# Designing a minibinder against a deazaflavin-dependent oxidoreductase

The surface our binder covers is made largely of loops rich in serine, threonine and glycine, alongside a patch of aromatic and aliphatic side chains and several charged residues. It belongs to a nitroreductase family deazaflavin-dependent oxidoreductase. The binder, 86 residues long, meets it with helices and an extended C-terminal tail.

Target sequence: MDPAIRAAIEITPAAGTRDRIVDITTTGRRTGRPRRIEIFFYRAAGRTYLCSGTSGRPTSWYANLLAHPDFTFHLKQGIRSDIRARAVPVTDQEERRRILTEIVTDLNQPHNPGTITQPTHLRDWLDSRLVRVTFP

Starting binder: SVEEKKEELYLRLRDFARKNGFPEIEATPEERKNIPRVVSNLFRKKIITDKAYRAMMRFIKKIIKELGLIDYMNPGYLQVDDDEDE

This is the structural model for those sequences.
Amino acid sequence: MDPAIRAAIEITPAAGTRDRIVDITTTGRRTGRPRRIEIFFYRAAGRTYLCSGTSGRPTSWYANLLAHPDFTFHLKQGIRSDIRARAVPVTDQEERRRILTEIVTDLNQPHNPGTITQPTHLRDWLDSRLVRVTFP
Amino acid sequence: SVEEKKEELYLRLRDFARKNGFPEIEATPEERKNIPRVVSNLFRKKIITDKAYRAMMRFIKKIIKELGLIDYMNPGYLQVDDDEDE
Repeated sequence: MDPAIRAAIEITPAAGTRDRIVDITTTGRRTGRPRRIEIFFYRAAGRTYLCSGTSGRPTSWYANLLAHPDFTFHLKQGIRSDIRARAVPVTDQEERRRILTEIVTDLNQPHNPGTITQPTHLRDWLDSRLVRVTFP
Repeated sequence: SVEEKKEELYLRLRDFARKNGFPEIEATPEERKNIPRVVSNLFRKKIITDKAYRAMMRFIKKIIKELGLIDYMNPGYLQVDDDEDE
């Protein structure tokens, strides 16, 4: 992997919210058509994750990835790169809790501007849609 | 200041809700520091509809961009997926 691409993906510990912004292009579950959306990515234990975060509402990107796990991960902050990726759903409840705890801990680091005024609450994320991202 | 910009975000959201016939958004000074979370909680409590939630979150993201607030916002409260793209 190109070092610049690696640096853009491996963004902890000092990352801000902007550094987490990517697009993903998934395959529409019903239509088979490419679906490009903006999303945040997260890091935990040296791995990359997508997470729905807050509301518990169903998400199209998660349903699409369950049906067709190969997708494109689009870097667009500073460096533009389209990277082949594969999603692995995280469904084991203990594993989910560990990963979500690490993500929340990373977001709540004292030097993260987003946490200065409002910390992330793990309770708000417990029912999140969660996938691990691999880059073949 | 970041606090003044977050207050402006709150005031603009209240105006947007009023103009669109959505329930009035009332937030304490502490709650105004994380308006996306306030809106998410209203949705989880079923006080606002899914349509209202999506409209408010899209508006919030627009104002965050206009005010240069992105690095002062928590990403976990900003994600909205549009079911119509499925």

All structures and changes in binding described here are computed, and none has been confirmed by measurement. Each step mutates the working design, meaning the best binder so far, and is compared with it. Mutations always refer to the binder.

## Step 1: K33S

Binder K33, in a loop, rests against target Q118. With K33S, the binder is predicted to match the working design. Serine only grazes target T117 and Q118, so the lysine's contact appears dispensable. We keep the starting design.

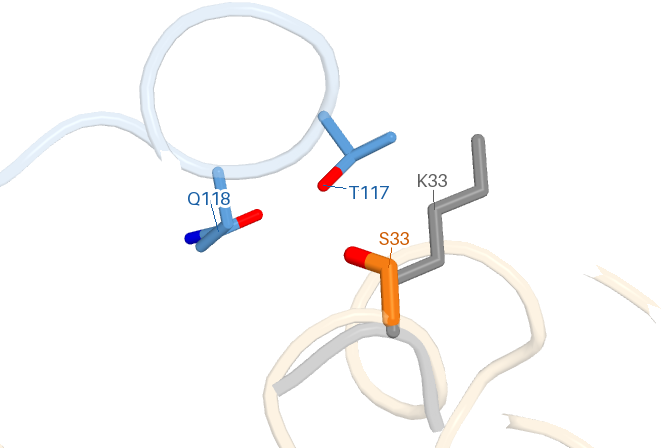
K33S beside target T117 and Q118, with the old side chain gray, the new one orange and target residues blue. Throughout, dashed lines are the polar contacts of just the one model drawn; only those that persist from model to model count as bonds in the text.

## Step 2: R44T and D71V

Binder R44, in helix 2, hydrogen-bonds to the backbone of target T54 and S55 and forms a salt bridge with D127. Binder D71, in the tail, hydrogen-bonds to the backbone of target T17, R18 and G114 and pairs with R18's charge.

According to the model, these mutations decrease binding, and we drop them. Threonine makes no lasting contact, while valine merely leans on target R18. Both remove polar interactions, so this step cannot apportion the loss.

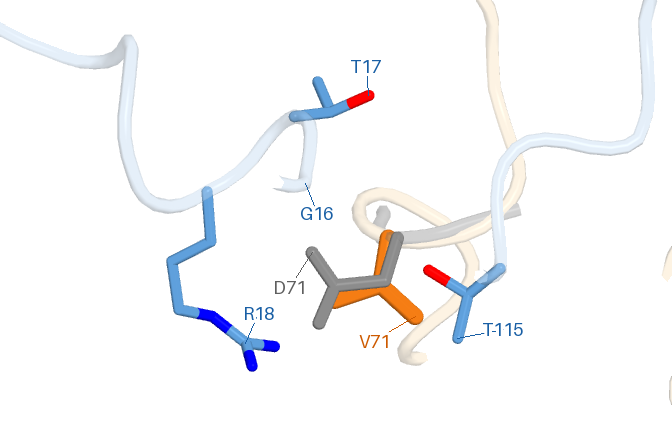
D71V with target G16, T17, R18 and T115.

## Step 3: K61P, D71R and Y72L

Binder K61, in helix 3, brushes target E38. In the tail, D71 holds target T17 and R18, and Y72 lightly touches P113 and G114.

With these mutations included, the binder is expected to fall far below the working design, and we discard them. No reliable bound arrangement emerges, so explanations are tentative: proline may disrupt the helix, and arginine would bring positive charge toward target R18.

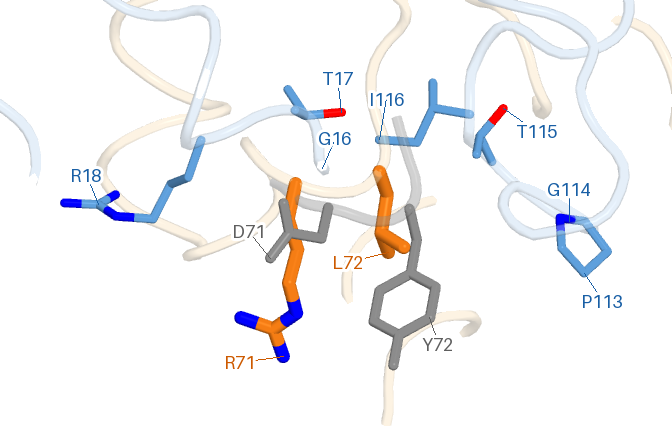
D71R and Y72L with target G16 to R18 and P113 to I116.

## Step 4: R44Y

Binder R44, with its bonds to target T54, S55 and D127, now changes alone. The R44Y variant is predicted to bind about as well as the working design, which stays. Tyrosine hardly reaches target D127, so the arginine's network seems to add little. Suspicion for step 2 shifts toward D71V.

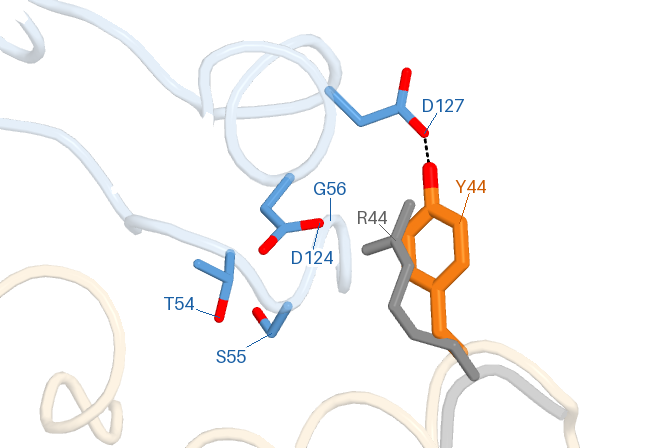
R44Y with target T54, S55, G56, D124 and D127.

## Step 5: P75Y and D81L

In the binder's tail, P75 nestles among target T17, F40, Y42 and L107, while D81 hydrogen-bonds to R57 and the backbone of S60 and W61.

In the model, the pair weakens binding and is rejected. Tyrosine keeps proline's neighbours and bonds to target R20, but leucine relocates to target I21, E38 and F40. Binder D71 and M73 lose their hydrogen bonds to target T17. The new contacts probably come at the cost of displacing the tail.

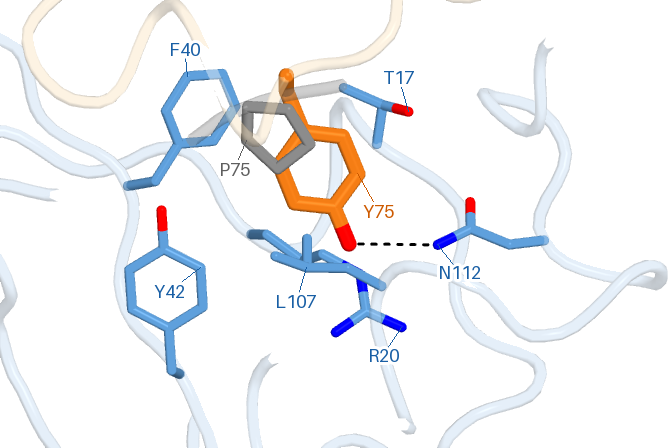
P75Y with target T17, R20, F40, Y42, L107 and N112.

## Step 6: K33G and M73A

Binder K33 lies against target Q118, and M73 bonds to target T17 through its backbone. With K33G and M73A, predicted binding tracks the working design closely, and we leave it unchanged. Glycine scarcely touches Q118, but alanine preserves the bond to T17, which needs no particular side chain.

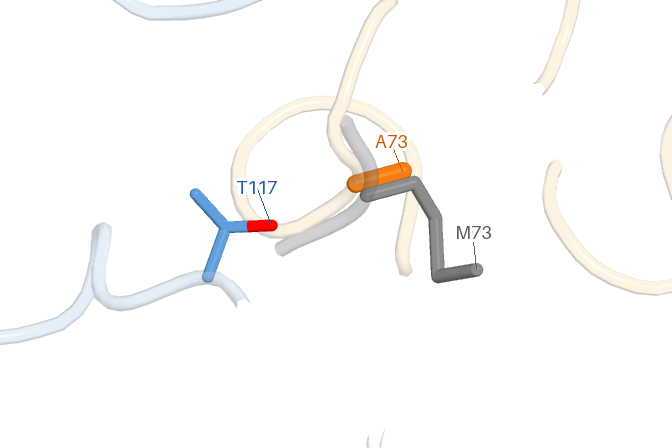
M73A with target T117.

## Step 7: D83E

Binder D83, near the tail's end, only skims target S60. The D83E variant is computed to equal the working design and is not adopted. Glutamate finds no steady partner, suggesting that this position is peripheral.

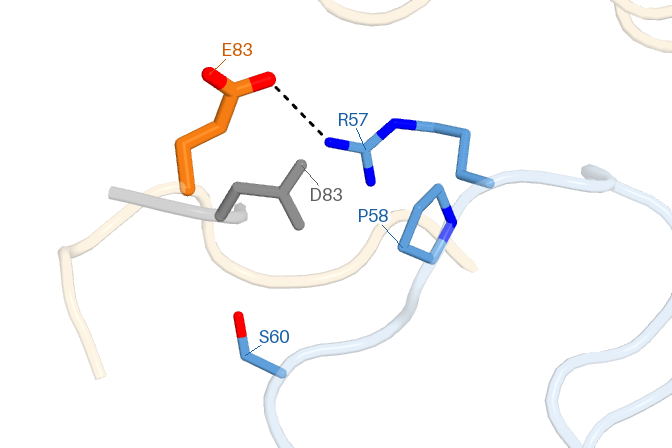
D83E with target R57, P58 and S60.

## Step 8: R54V

Binder R54, in helix 3, lies against target R57, putting like charges together. The model has R54V leaving binding essentially unaffected, so arginine stays. Valine makes only glancing contact; lost packing may offset any relief from repulsion.

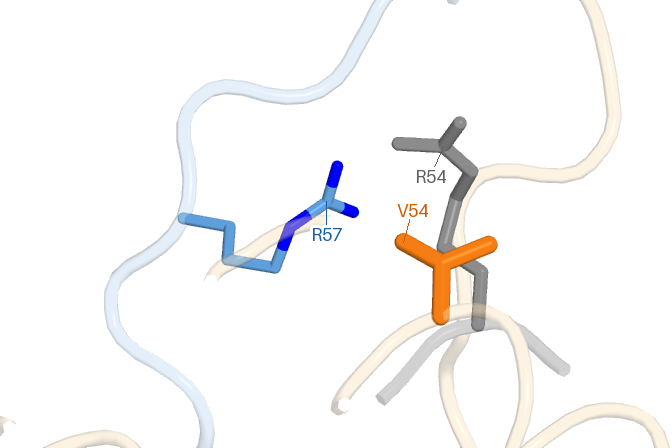
R54V with target R57.

## Step 9: E3P and R44V

Binder E3, in helix 1, has no stable target contact, while R44 engages target T54, S55 and D127. With E3P and R44V, the binder is expected to stay level with the working design, which we retain. Proline makes no steady contact either, and valine just brushes target T54. Again the arginine looks replaceable.

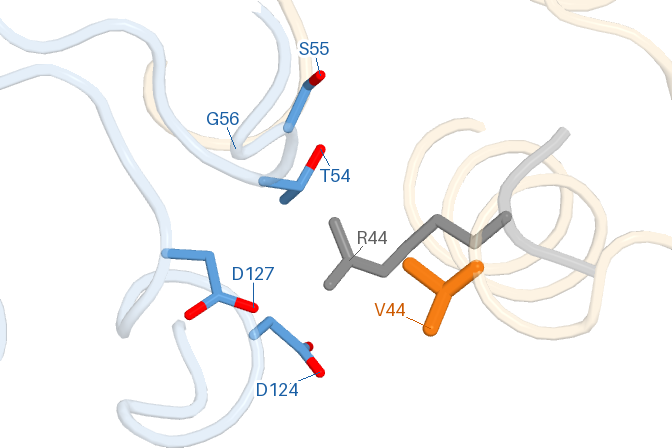
R44V with target T54, S55, G56, D124 and D127.

## Step 10: E30F and Y53H

Binder E30, in a loop, grazes target Q118, and Y53, in helix 3, sits against target S55 and R57. The double mutant matches the working design in predicted binding and is set aside. Phenylalanine settles against Q118 and histidine hydrogen-bonds to R57, but added contacts need not mean a net gain.

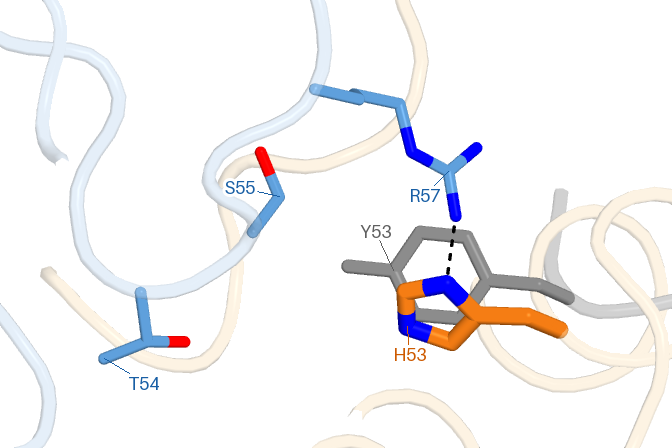
Y53H with target T54, S55 and R57.

## Step 11: E24D and Q79L

Binder E24 occupies a loop with no steady target contact. Q79, in the tail, touches target F40 and hydrogen-bonds to the backbone of C51.

According to the model, these mutations increase binding, and both enter the working design. Aspartate remains off the interface, and leucine only skims target R57. Elsewhere, binder K33 and N74 gain backbone bonds to target Q118, and D82 bonds to the backbone of target S60. The tail may be seated better, though neither mutation is isolated.

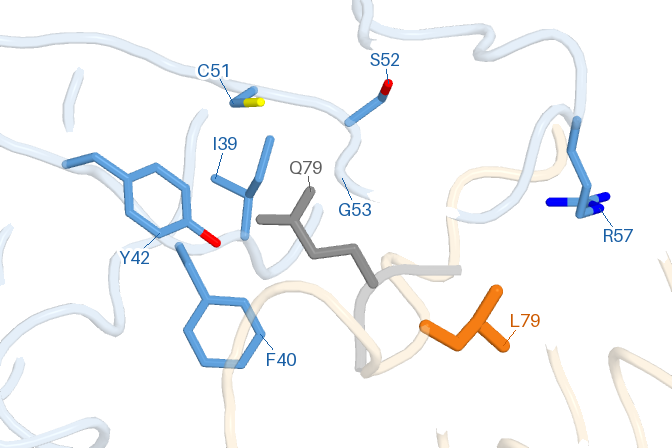
Q79L with target I39, F40, Y42, C51, S52, G53 and R57.

## Step 12: L79D

The new binder L79 makes slight contact with target R57. With L79D, predicted binding stays about level, so leucine remains. Aspartate hydrogen-bonds to target S55, while binder G76 loses a backbone bond with target T54. Such different side chains faring alike suggests that step 11's gain did not depend on leucine's hydrophobicity.

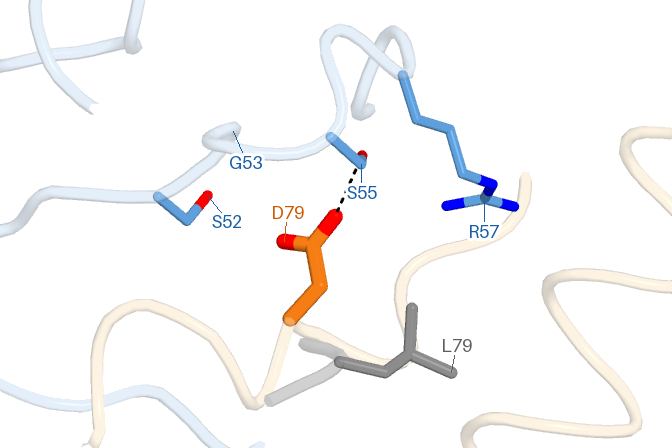
L79D with target S52, G53, S55 and R57.

## Step 13: Y53R and Y77W

Binder Y53 rests on target R57. Y77, in the tail, fits against target T54 and D124, hydrogen-bonding to D124 and the backbone of H121.

This variant is predicted to underperform the working design, and we reject it. Arginine sets a positive charge beside target R57. Tryptophan, larger and lacking the hydroxyl, shifts to target Q118, P119 and T120, and binder R37 loses its contacts with H121 and D124. Repulsion, poor fit or both could be responsible.

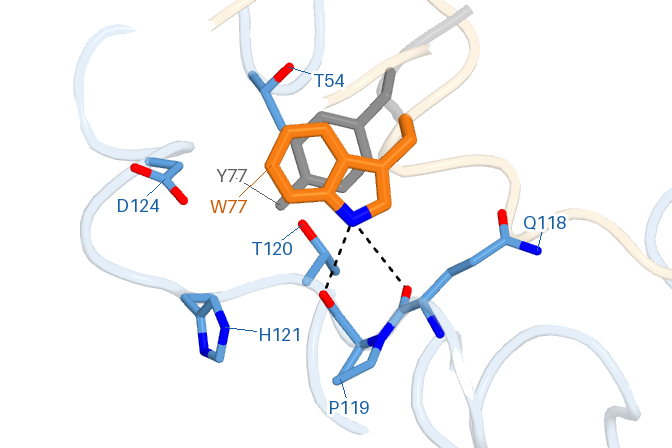
Y77W with target T54, Q118, P119, T120, H121 and D124.

## Step 14: K33E and E84R

Binder K33 now bonds to target Q118 through its backbone, and E84, in the tail, touches target R35. The model finds binding little changed by these charge reversals, and neither is kept. Glutamate preserves the backbone bond, while arginine only brushes target S60. Neither charge appears important.

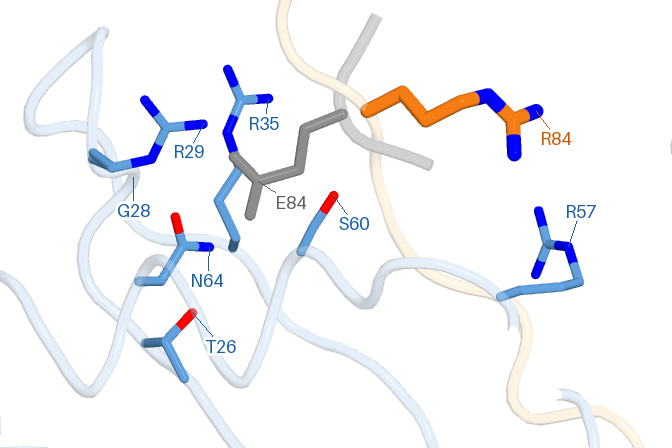
E84R with target T26, G28, R29, R35, R57, S60 and N64.

## Step 15: K33L, F43Y and V80I

Binder K33 has its backbone bond to target Q118; F43, in helix 2, lies against target R57; and V80, in the tail, touches target I39.

With these mutations included, the binder is expected to outbind the working design, and all are carried forward. Leucine rests on target T117, tyrosine spans S55 and R57, and isoleucine reaches S52 as well as I39. Slightly fuller packing is a plausible cause, but no single mutation can take the credit.

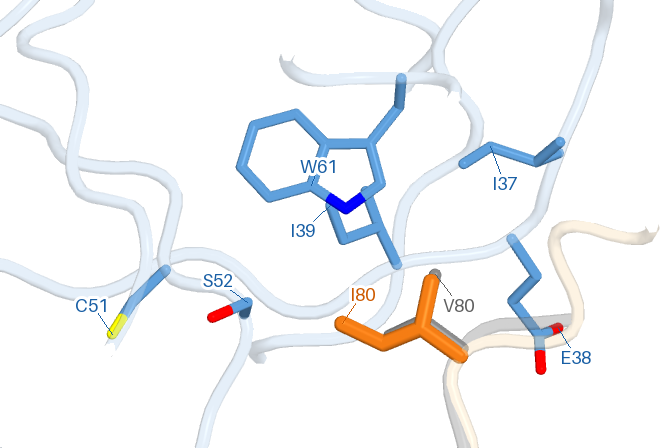
V80I with target I37, E38, I39, C51, S52 and W61.

## Step 16: K6H and I80M

Binder K6, in helix 1, hydrogen-bonds to target T117, and I80 sits against target I39 and S52.

The double mutant falls short of the working design in predicted binding and is dropped. Histidine scarcely reaches T117. Methionine leaves S52 to lie along target E38, I39 and F40, and binder D71 loses its bond to target T17. A long, flexible side chain may position the tail less well than a branched one, though K6H could contribute.

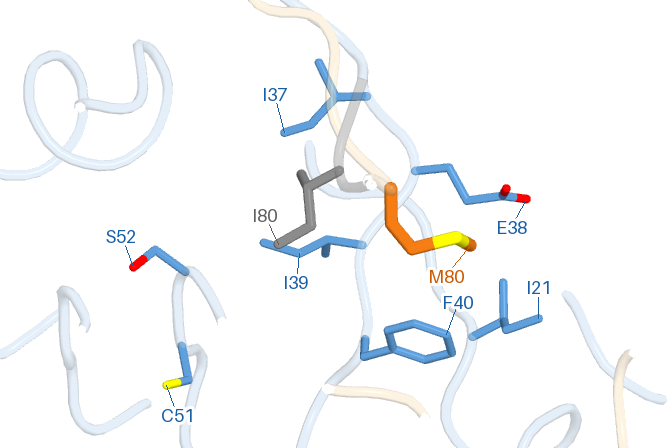
I80M with target I21, I37, E38, I39, F40, C51 and S52.

## Step 17: Y72I and D82Y

In the binder's tail, Y72 lies against target P113, while D82 touches target I37 and hydrogen-bonds to the backbone of S60 and W61.

According to the model, these mutations sharply decrease binding, and we discard them. Isoleucine makes only faint contacts, and the new tyrosine has no steady partner. Binder D71 also loses its bonds to target T17, R18 and G114. The tail probably loosens at two anchors at once.

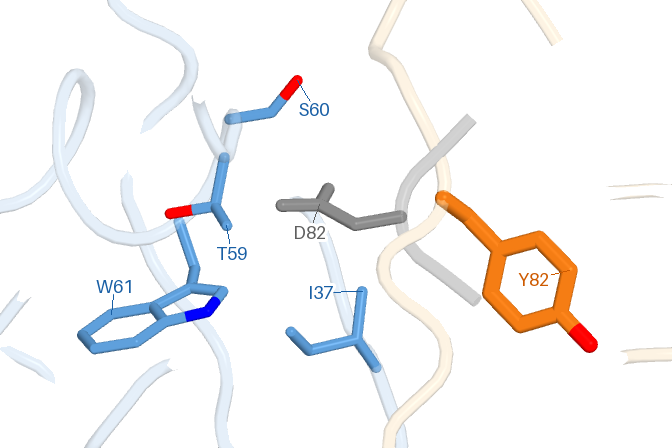
D82Y with target I37, T59, S60 and W61.

## Step 18: N74D

Binder N74, in the tail, hydrogen-bonds to target T120. With N74D, the binder is predicted to outbind the working design, and we keep the mutation.

Aspartate retains that bond and adds contact with target T115. Binder E30 and R37 gain hydrogen bonds to target Q118 and H121, respectively, while K6 loses its bond to T117. A carboxylate may accept T120's hydrogen bond more strongly than an amide does. Whatever the mechanism, this gain belongs to one mutation.

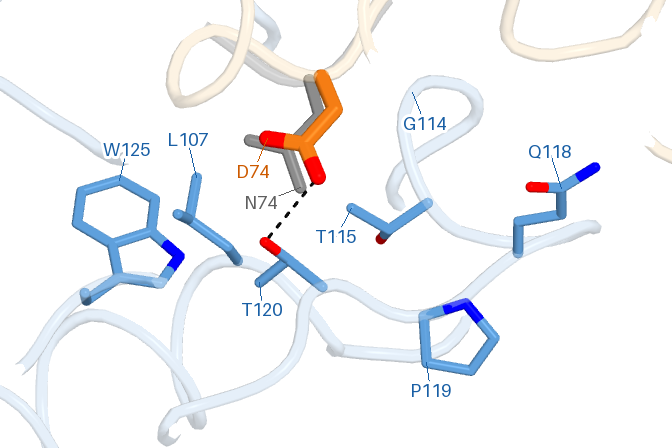
N74D with target L107, G114, T115, Q118, P119, T120 and W125.

## The final design

The best design overall carries E24D, K33L, F43Y, N74D, Q79L and V80I. It is predicted to bind far better than the starting binder, with a confidently modelled interface.

Final binder: SVEEKKEELYLRLRDFARKNGFPDIEATPEERLNIPRVVSNLYRKKIITDKAYRAMMRFIKKIIKELGLIDYMDPGYLLIDDDEDE

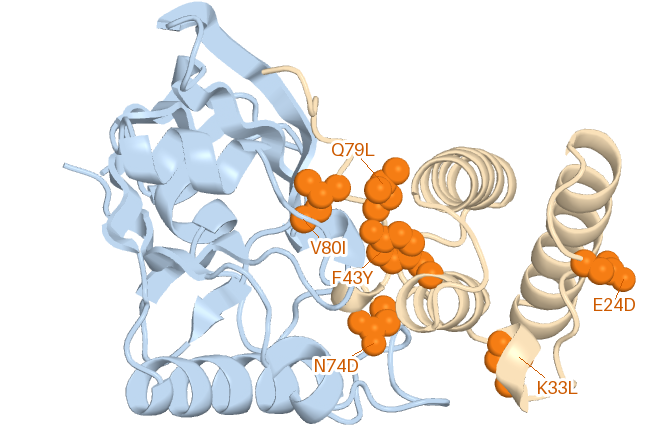
The final complex, with the target pale blue, the binder pale orange and side chains that differ from the start as orange spheres.

## What this target wants from a binder

The predictions favor an extended tail, roughly binder positions 70 to 82, held by small acidic side chains. D71 bonds to the backbone of target T17 and R18, D74 to T120, and D82 to the backbone of S60 and W61. Of these, only position 74 was tested alone.

Between these anchors, the models favor close-fitting rings and branched side chains: binder Y72 against target P113, P75 among F40, Y42 and L107, Y77 bonding to D124, and I80 against I39 and S52. On the helices, binder Y43 and Y53 flank target R57, while D50 complements its charge. Binder positions 33, 44, 54, 73 and 83 appear tolerant, and 79 accepts leucine or aspartate.

The predictions argue against replacing the tail's aspartates at 71, 81 or 82 with hydrophobic residues, adding positive charge near target R18 or R57, placing proline within helix 3, or putting bulkier or longer side chains at 75, 77 and 80. These cautions come from combined mutations, so each is an inference. A recurring sign of weaker predicted binding is the loss of binder D71's bonds to the target backbone, even when the mutations lie elsewhere.